Changing an antibody Fv against a putative anti-sigma-factor antagonist

Our target is a putative anti-sigma-factor antagonist from Mycobacteriaceae: MCRQLATVVTVDGVIDEINLDRLTALALRFVIPEKPYILDLSHVESFATHAVSLLSAIDERCYHRDVEWALIAGEPVRRALQNCTMTFPLADSVPDAMHEFAERLEERRRLLPLLTKKTA

The starting Fv, with its heavy chain (HC) and light chain (LC) each numbered sequentially: VH: EVQLVQSGAEVKKPGESLKISCKGSGYSITDSYIGWVRQMPGEGLEWLGIIYPGLGLTKYSPSFQGQVTISVDKSINTAYLHWSSLKASDTAMYFCARDLTSYPGGGHRQLGFDPWGQGTLVTVSS VL: EIQMTQSPSTLSASVGDRVTITCRASQSISSSLAWYQQKPGKAPKLLIYKASTLQSGVPSRFSASGSGTEFTLTISGLQPDDFATYYCQQILLYPLAFGQGTKVEIK

Predicted complex (target, then binder):
Amino acid sequence: MCRQLATVVTVDGVIDEINLDRLTALALRFVIPEKPYILDLSHVESFATHAVSLLSAIDERCYHRDVEWALIAGEPVRRALQNCTMTFPLADSVPDAMHEFAERLEERRRLLPLLTKKTA
Amino acid sequence: EVQLVQSGAEVKKPGESLKISCKGSGYSITDSYIGWVRQMPGEGLEWLGIIYPGLGLTKYSPSFQGQVTISVDKSINTAYLHWSSLKASDTAMYFCARDLTSYPGGGHRQLGFDPWGQGTLVTVSS
Amino acid sequence: EIQMTQSPSTLSASVGDRVTITCRASQSISSSLAWYQQKPGKAPKLLIYKASTLQSGVPSRFSASGSGTEFTLTISGLQPDDFATYYCQQILLYPLAFGQGTKVEIK
């Protein structure tokens, strides 16, 4: 049965100094153990260079919680990443990221049969 | 099976242009980063730069900025390393490698490079 | 940029020995470190990622540990096939620098 395999957090519009801290706090709350995370910024219209701190915060939270995550970057975010020294797990689209997380779950089921026992 | 197959060895003279290739097999190169690594004769590994073909995002080592160009042709699943004017100091082995820190559809930043191409030896002499 | 320093530059050991290679980062990289093995004339091979996780197909005699600025790769029970050069690489910040390498020679 197909289920939502990942938490998807979508941000539209502008990420600036006024909303950055609140958006970061909200986005961090959705990093849930044992569930992949997708940060969809593909519809962000404006993204300041210092707003990469949102990405760093998500990456750090995901690292400490052992959560796989993907970043969907539109043009403004891609421009900010050109000047950024940190590495991030990029995907082209939400469907692509979902597909890859589904593939990894199926691979884990083949290697770790106990994961397939958790039903009902 | 995911493989990266590089173009063959090159013998060139200073001032000539050169484009060497790295073709992906068993996956689409638009799904991950491709990195380039140089190894001068008898020396260690040097990271040259990286491209995320799906987004056109590129990064270069400061030491190589402006000396080489990394590009991709998605239609033939191939990445390139290009010199407009070779120097004798460009003599080295050049590897491409898939960057697992950006697994298609996400992941963790800590996965490293796997697989690597077999390498392309570039010799530049007068 | 982050500088990666390996020690020793060269070591000689006998089959069966336990060898340890150290990698130090100029600033904290958490666990964002990979280890590679390279044999003469060949491409590097990924051994370890996330500072301590063995890549699939790598023999269990390889292990690694560390976090922050100090990292080690250990080969317990050195085999003839382990004669190679080993590199660490930090993957936290561009440029993704390698250590200068450690050549393991078998006596």

Every structure here is predicted, and each binding outcome is computed from those structures, not measured.

We begin with HC Leu55→Ser and HC Gly106→Asn, and computed binding goes down. HC Leu55, in CDR-H2, rests against target Arg78 and Leu90, while HC Gly106, in CDR-H3, only grazes the target. The variant cannot be placed reliably. Losing leucine's nonpolar surface may matter, but either change could be responsible.

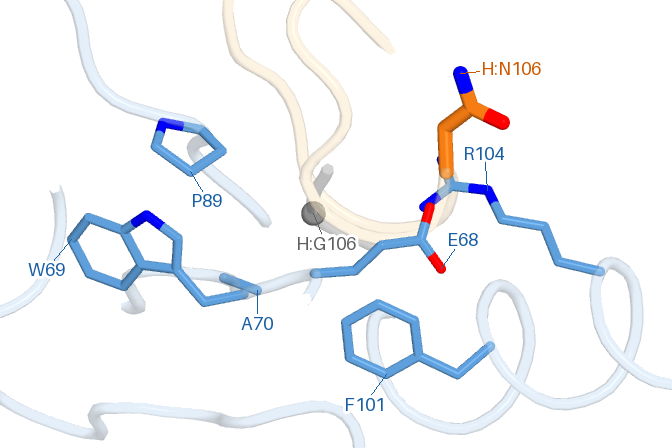
HC Gly106→Asn near target Trp69, Pro89 and Arg104, with the old side chain gray, the new one orange and the target blue. The close-ups each come from a single predicted structure, whose polar contacts are dashed; the text counts only contacts that most of the models share.

Back on the starting design, round two tries HC Gly107→Leu and LC Tyr94→Leu. The pair ranks lower. Both original residues make backbone-to-backbone hydrogen bonds, the glycine with target Trp69 and the CDR-L3 tyrosine with target Thr85. The tyrosine also lies along target Thr85, Met86 and Thr87. With no dependable new structure, we can only suspect that these close fits are disturbed.

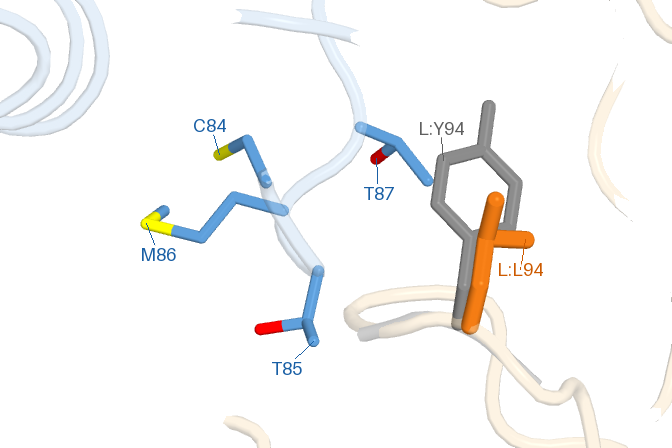
LC Tyr94→Leu beside target Thr85, Met86 and Thr87.

Next come HC Thr30→Leu and HC Tyr52→Met, computed to be unfavorable. HC Thr30, in CDR-H1, merely brushes target Asp92, but HC Tyr52 leans on target Leu90 and hydrogen-bonds to its backbone. Methionine has neither ring nor hydroxyl, a plausible cause, though the variant's placement is uncertain.

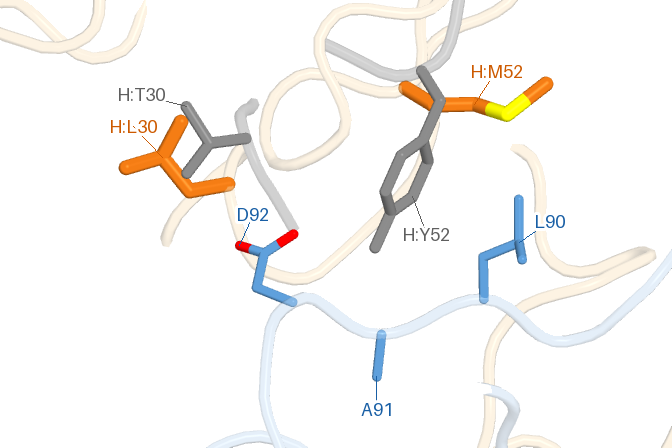
HC Tyr52→Met and HC Thr30→Leu with target Leu90, Ala91 and Asp92.

Round four makes a single change, HC Leu57→Ile, which is expected to reduce affinity. This CDR-H2 leucine sits against target Leu81 and Gln82. Isoleucine is similarly nonpolar but branches nearer the backbone, so shape may be the problem. There is no trustworthy pose to check.

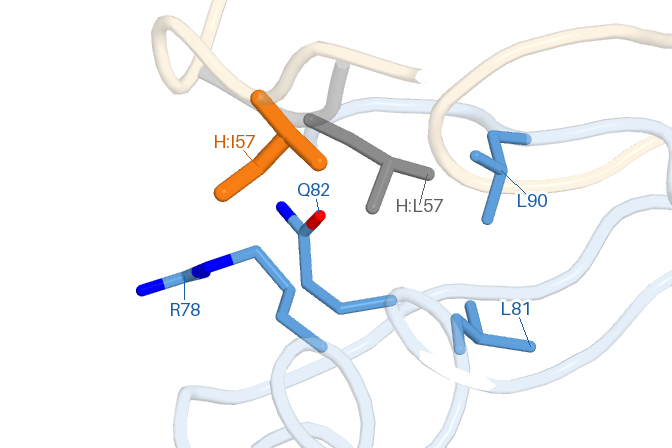
HC Leu57→Ile beside target Leu81 and Gln82.

With HC Asp31→Lys and LC Ser31→Asn, computed binding goes up. The CDR-H1 aspartate has no lasting partner, whereas lysine forms a salt bridge with target Glu100, so a positive charge probably suits this acidic helix. In CDR-L1, a hydrogen bond to target Tyr63 gives way to packing. Elsewhere, HC Tyr103 gains a hydrogen bond to target Glu100, and HC Lys59 stops leaning on target Gln82. Both changes enter the parent sequence, our best design so far.

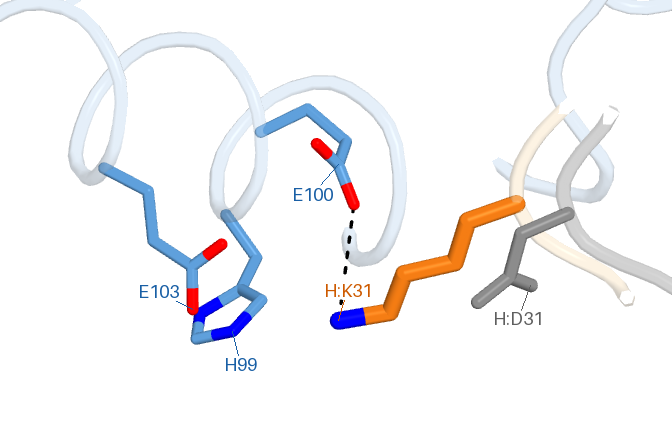
HC Asp31→Lys with target His99, Glu100 and Glu103.

Round six, LC Asn31→Phe with LC Leu93→Glu, is less likely to bind, by the model, so we keep neither. LC position 31 still touches target Tyr63, and LC position 93 still touches target Thr85 and Met86. The contacts don't explain the drop, although putting a charge against methionine could be costly.

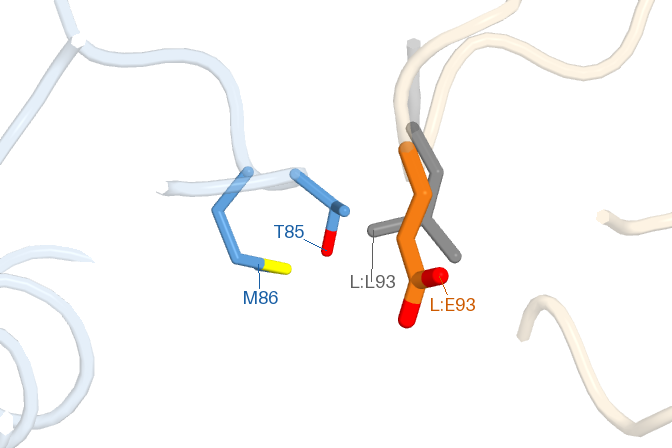
LC Leu93→Glu beside target Thr85 and Met86.

In CDR-H3, HC Tyr103→Gly and HC Pro104→Asp together rank higher and are carried forward. The tyrosine's bond to target Glu100 disappears, as does the proline's packing against target Ala70 and Leu90. Glycine finds no steady partner, and aspartate only skims target Arg108. But the antibody shifts: HC Lys59 settles back against target Gln82, while target Thr87 gains packing from HC Gln110 and a hydrogen bond from the LC Ile91 backbone. Perhaps a more flexible loop lets the rest seat better.

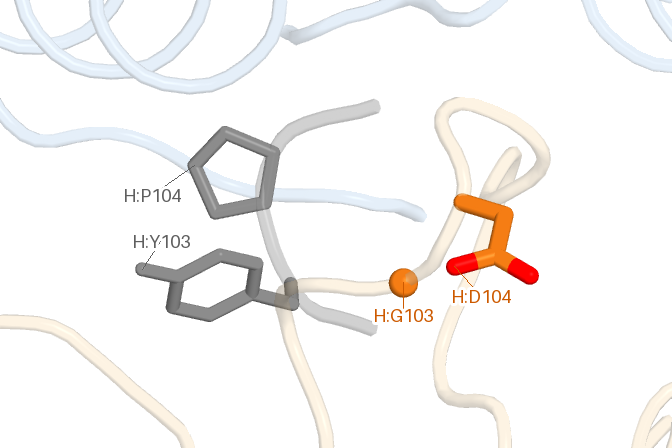
HC Pro104→Asp and HC Tyr103→Gly, with no target residue near enough to draw.

Round eight brings HC Gly54→Phe and HC Leu57→Tyr. Computed binding falls sharply, and the parent sequence stands. The glycine lies just within reach of target Asp92, and the leucine against target Leu81 and Gln82. Two added rings might crowd CDR-H2, or the loop may need glycine's backbone freedom, but no reliable pose emerges to tell us.

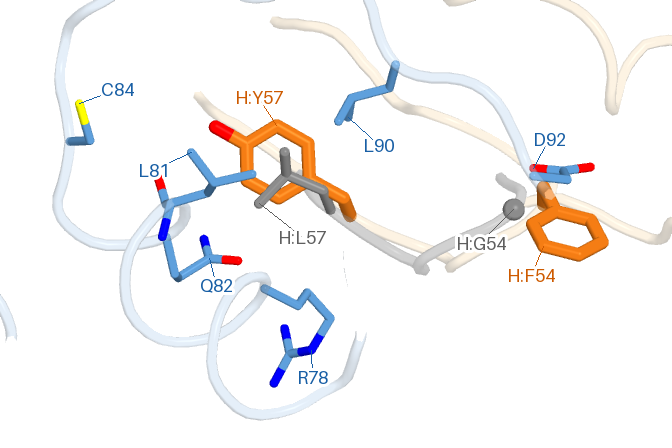
HC Leu57→Tyr and HC Gly54→Phe with target Leu81, Gln82 and Asp92.

Now take HC His108→Gly alone, which is computed to be favorable. The histidine hardly reaches target Pro89, whereas glycine pairs its backbone with that of target Leu90 through a hydrogen bond. Removing the side chain seems to let CDR-H3 come closer. We keep the change, even though it brings HC Asp104 near target Glu103, another negative charge.

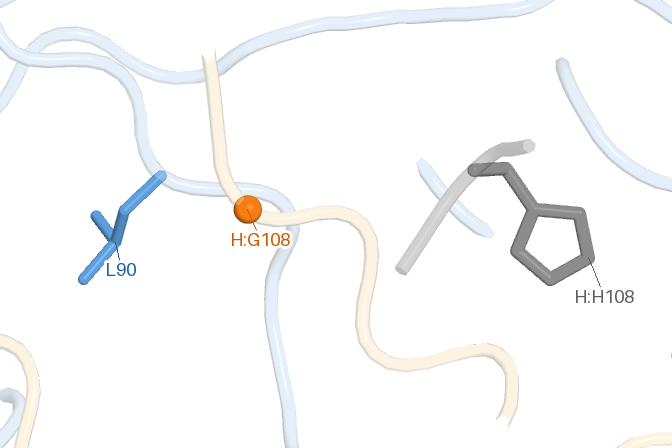
HC His108→Gly beside target Leu90.

Round ten combines HC Asp104→Arg with LC Lys50→Asn and ranks far lower. You might expect arginine to turn that repulsion into a salt bridge with target Glu103. Instead, the antibody adopts a different pose, with the arginine against target Tyr63. In CDR-L2, a faint contact with target Asp66 also disappears. We cannot divide the blame, and both changes are dropped.

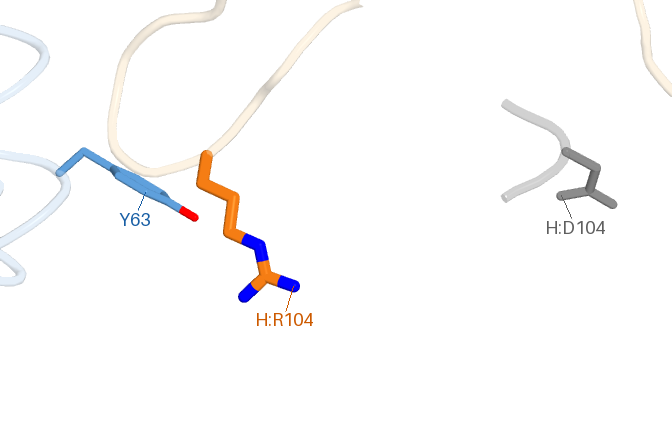
HC Asp104→Arg with target Tyr63.

HC Gly108→Lys with LC Asn31→Ser is expected to reduce affinity greatly. Lysine forms a salt bridge with target Asp66 and lies against target Glu68, but the backbone pairing with target Leu90 is gone, and serine scarcely meets target Tyr63. The pose shifts, creating other polar contacts while breaking the bond from LC Ile91 to target Thr87. New salt bridges apparently cannot replace the earlier fit, so the parent sequence stays.

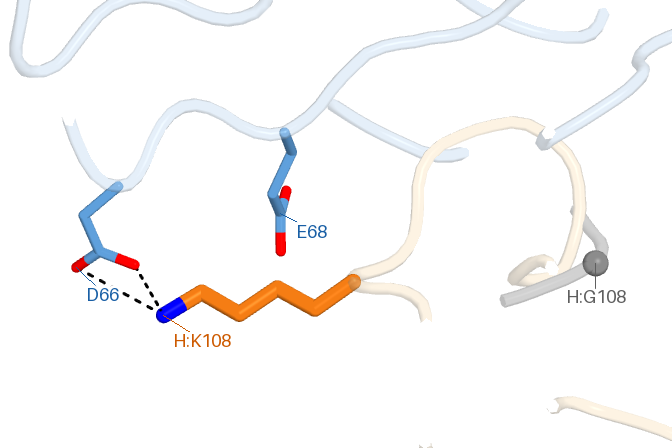
HC Gly108→Lys with target Asp66 and Glu68.

In round twelve, LC Ser30→Arg and LC Ile91→Phe make binding more likely, by the model. Where the CDR-L1 serine has no regular contact, arginine reaches target Asp59 for a salt bridge and rests on target Tyr63. In CDR-L3, phenylalanine preserves the backbone bond to target Thr87, and LC Tyr94 picks up packing against target Met86. Arginine offers the more visible explanation, though it is not tested alone. Both join the parent sequence.

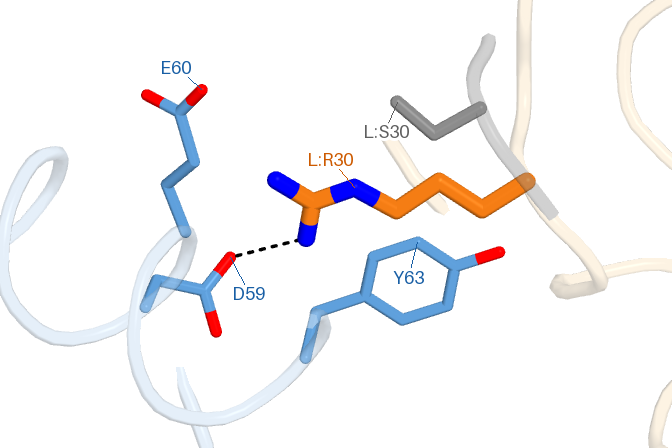
LC Ser30→Arg with target Asp59, Glu60 and Tyr63.

HC Gly106→His and LC Leu92→Val leave computed binding about level. Glycine only brushes target Asp96 and Glu100, while histidine touches and hydrogen-bonds to target His99. Valine retains the bonds to target Thr87, which come from the backbone. HC Thr58 loses its bond to target Gln82, possibly offsetting the gain. Neither change is kept.

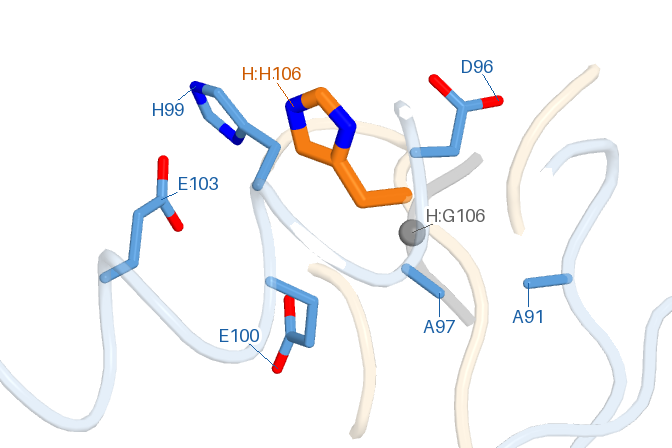
HC Gly106→His near target Asp96, His99 and Glu100.

Round fourteen tries HC Leu55→Tyr and HC Leu57→Trp, and the design ranks about the same. Both rings keep the leucines' partners. Tyrosine adds hydrogen bonds to the target backbone at Ala73 and Ala91, and tryptophan adds one at target Arg78, while HC Lys59 loses its packing against target Gln82. So large residues can fit here, but extra contacts bring no predicted advantage, and the leucines stay.

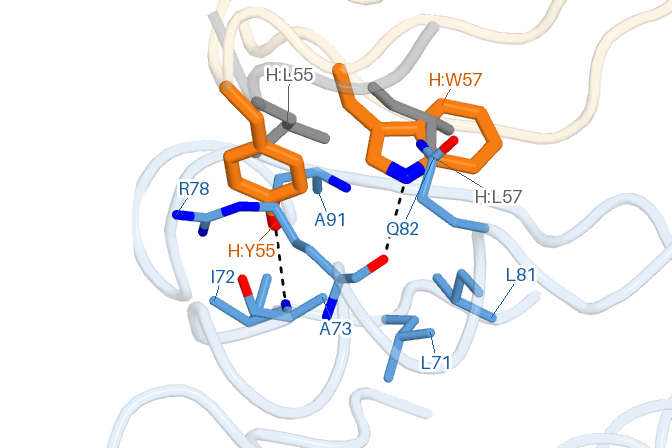
HC Leu55→Tyr and HC Leu57→Trp with target Ala73, Arg78, Leu81, Gln82 and Ala91.

The best design overall is the one from round twelve: VH: EVQLVQSGAEVKKPGESLKISCKGSGYSITKSYIGWVRQMPGEGLEWLGIIYPGLGLTKYSPSFQGQVTISVDKSINTAYLHWSSLKASDTAMYFCARDLTSGDGGGGRQLGFDPWGQGTLVTVSS VL: EIQMTQSPSTLSASVGDRVTITCRASQSIRNSLAWYQQKPGKAPKLLIYKASTLQSGVPSRFSASGSGTEFTLTISGLQPDDFATYYCQQFLLYPLAFGQGTKVEIK

It carries HC Asp31→Lys, Tyr103→Gly, Pro104→Asp and His108→Gly, together with LC Ser30→Arg, Ser31→Asn and Ile91→Phe. Its computed binding is far above that of the start, and its interface is predicted with confidence.

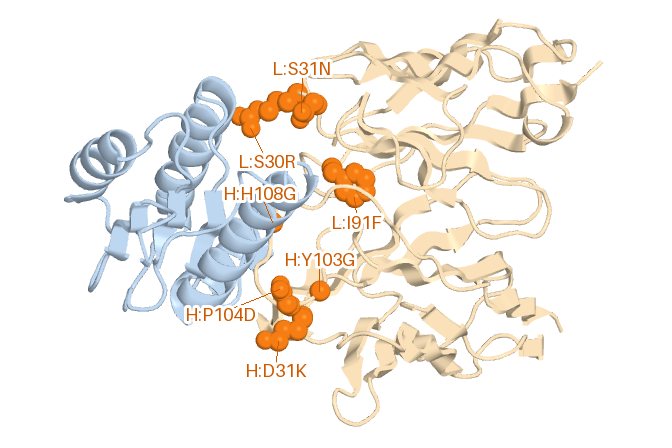
The final complex, with the target pale blue, the antibody pale orange and side chains that differ from the start as orange spheres.

So what does this target want? The predictions favor a binder that hydrogen-bonds along the backbone of the target loop from Cys84 to Leu90. LC positions 91, 92 and 94 hold target Thr85 and Thr87 through their own backbones, with nonpolar side chains at the first two and tyrosine at the third. HC position 108 meets target Leu90 and does best as glycine.

Around that core, the predictions favor HC Tyr52 against target Leu90, leucines or suitably placed aromatic rings at HC positions 55 and 57, and HC Lys59 donating hydrogen bonds to the target backbone. Positive charges at HC Arg109 and LC Arg30 complement target Asp59. Lysine at HC position 31 may help too, although its salt bridge is not among the final contacts.

The predictions argue against isoleucine at HC position 57. Less certainly, because these changes come in pairs, they disfavor bulk in place of HC Gly54, Gly107 or Gly108, polar replacements for HC Leu55 or LC Leu93, and losing the rings of HC Tyr52 or LC Tyr94. Be wary, too, of charge changes in CDR-H3 that pull the antibody away from its backbone bonds.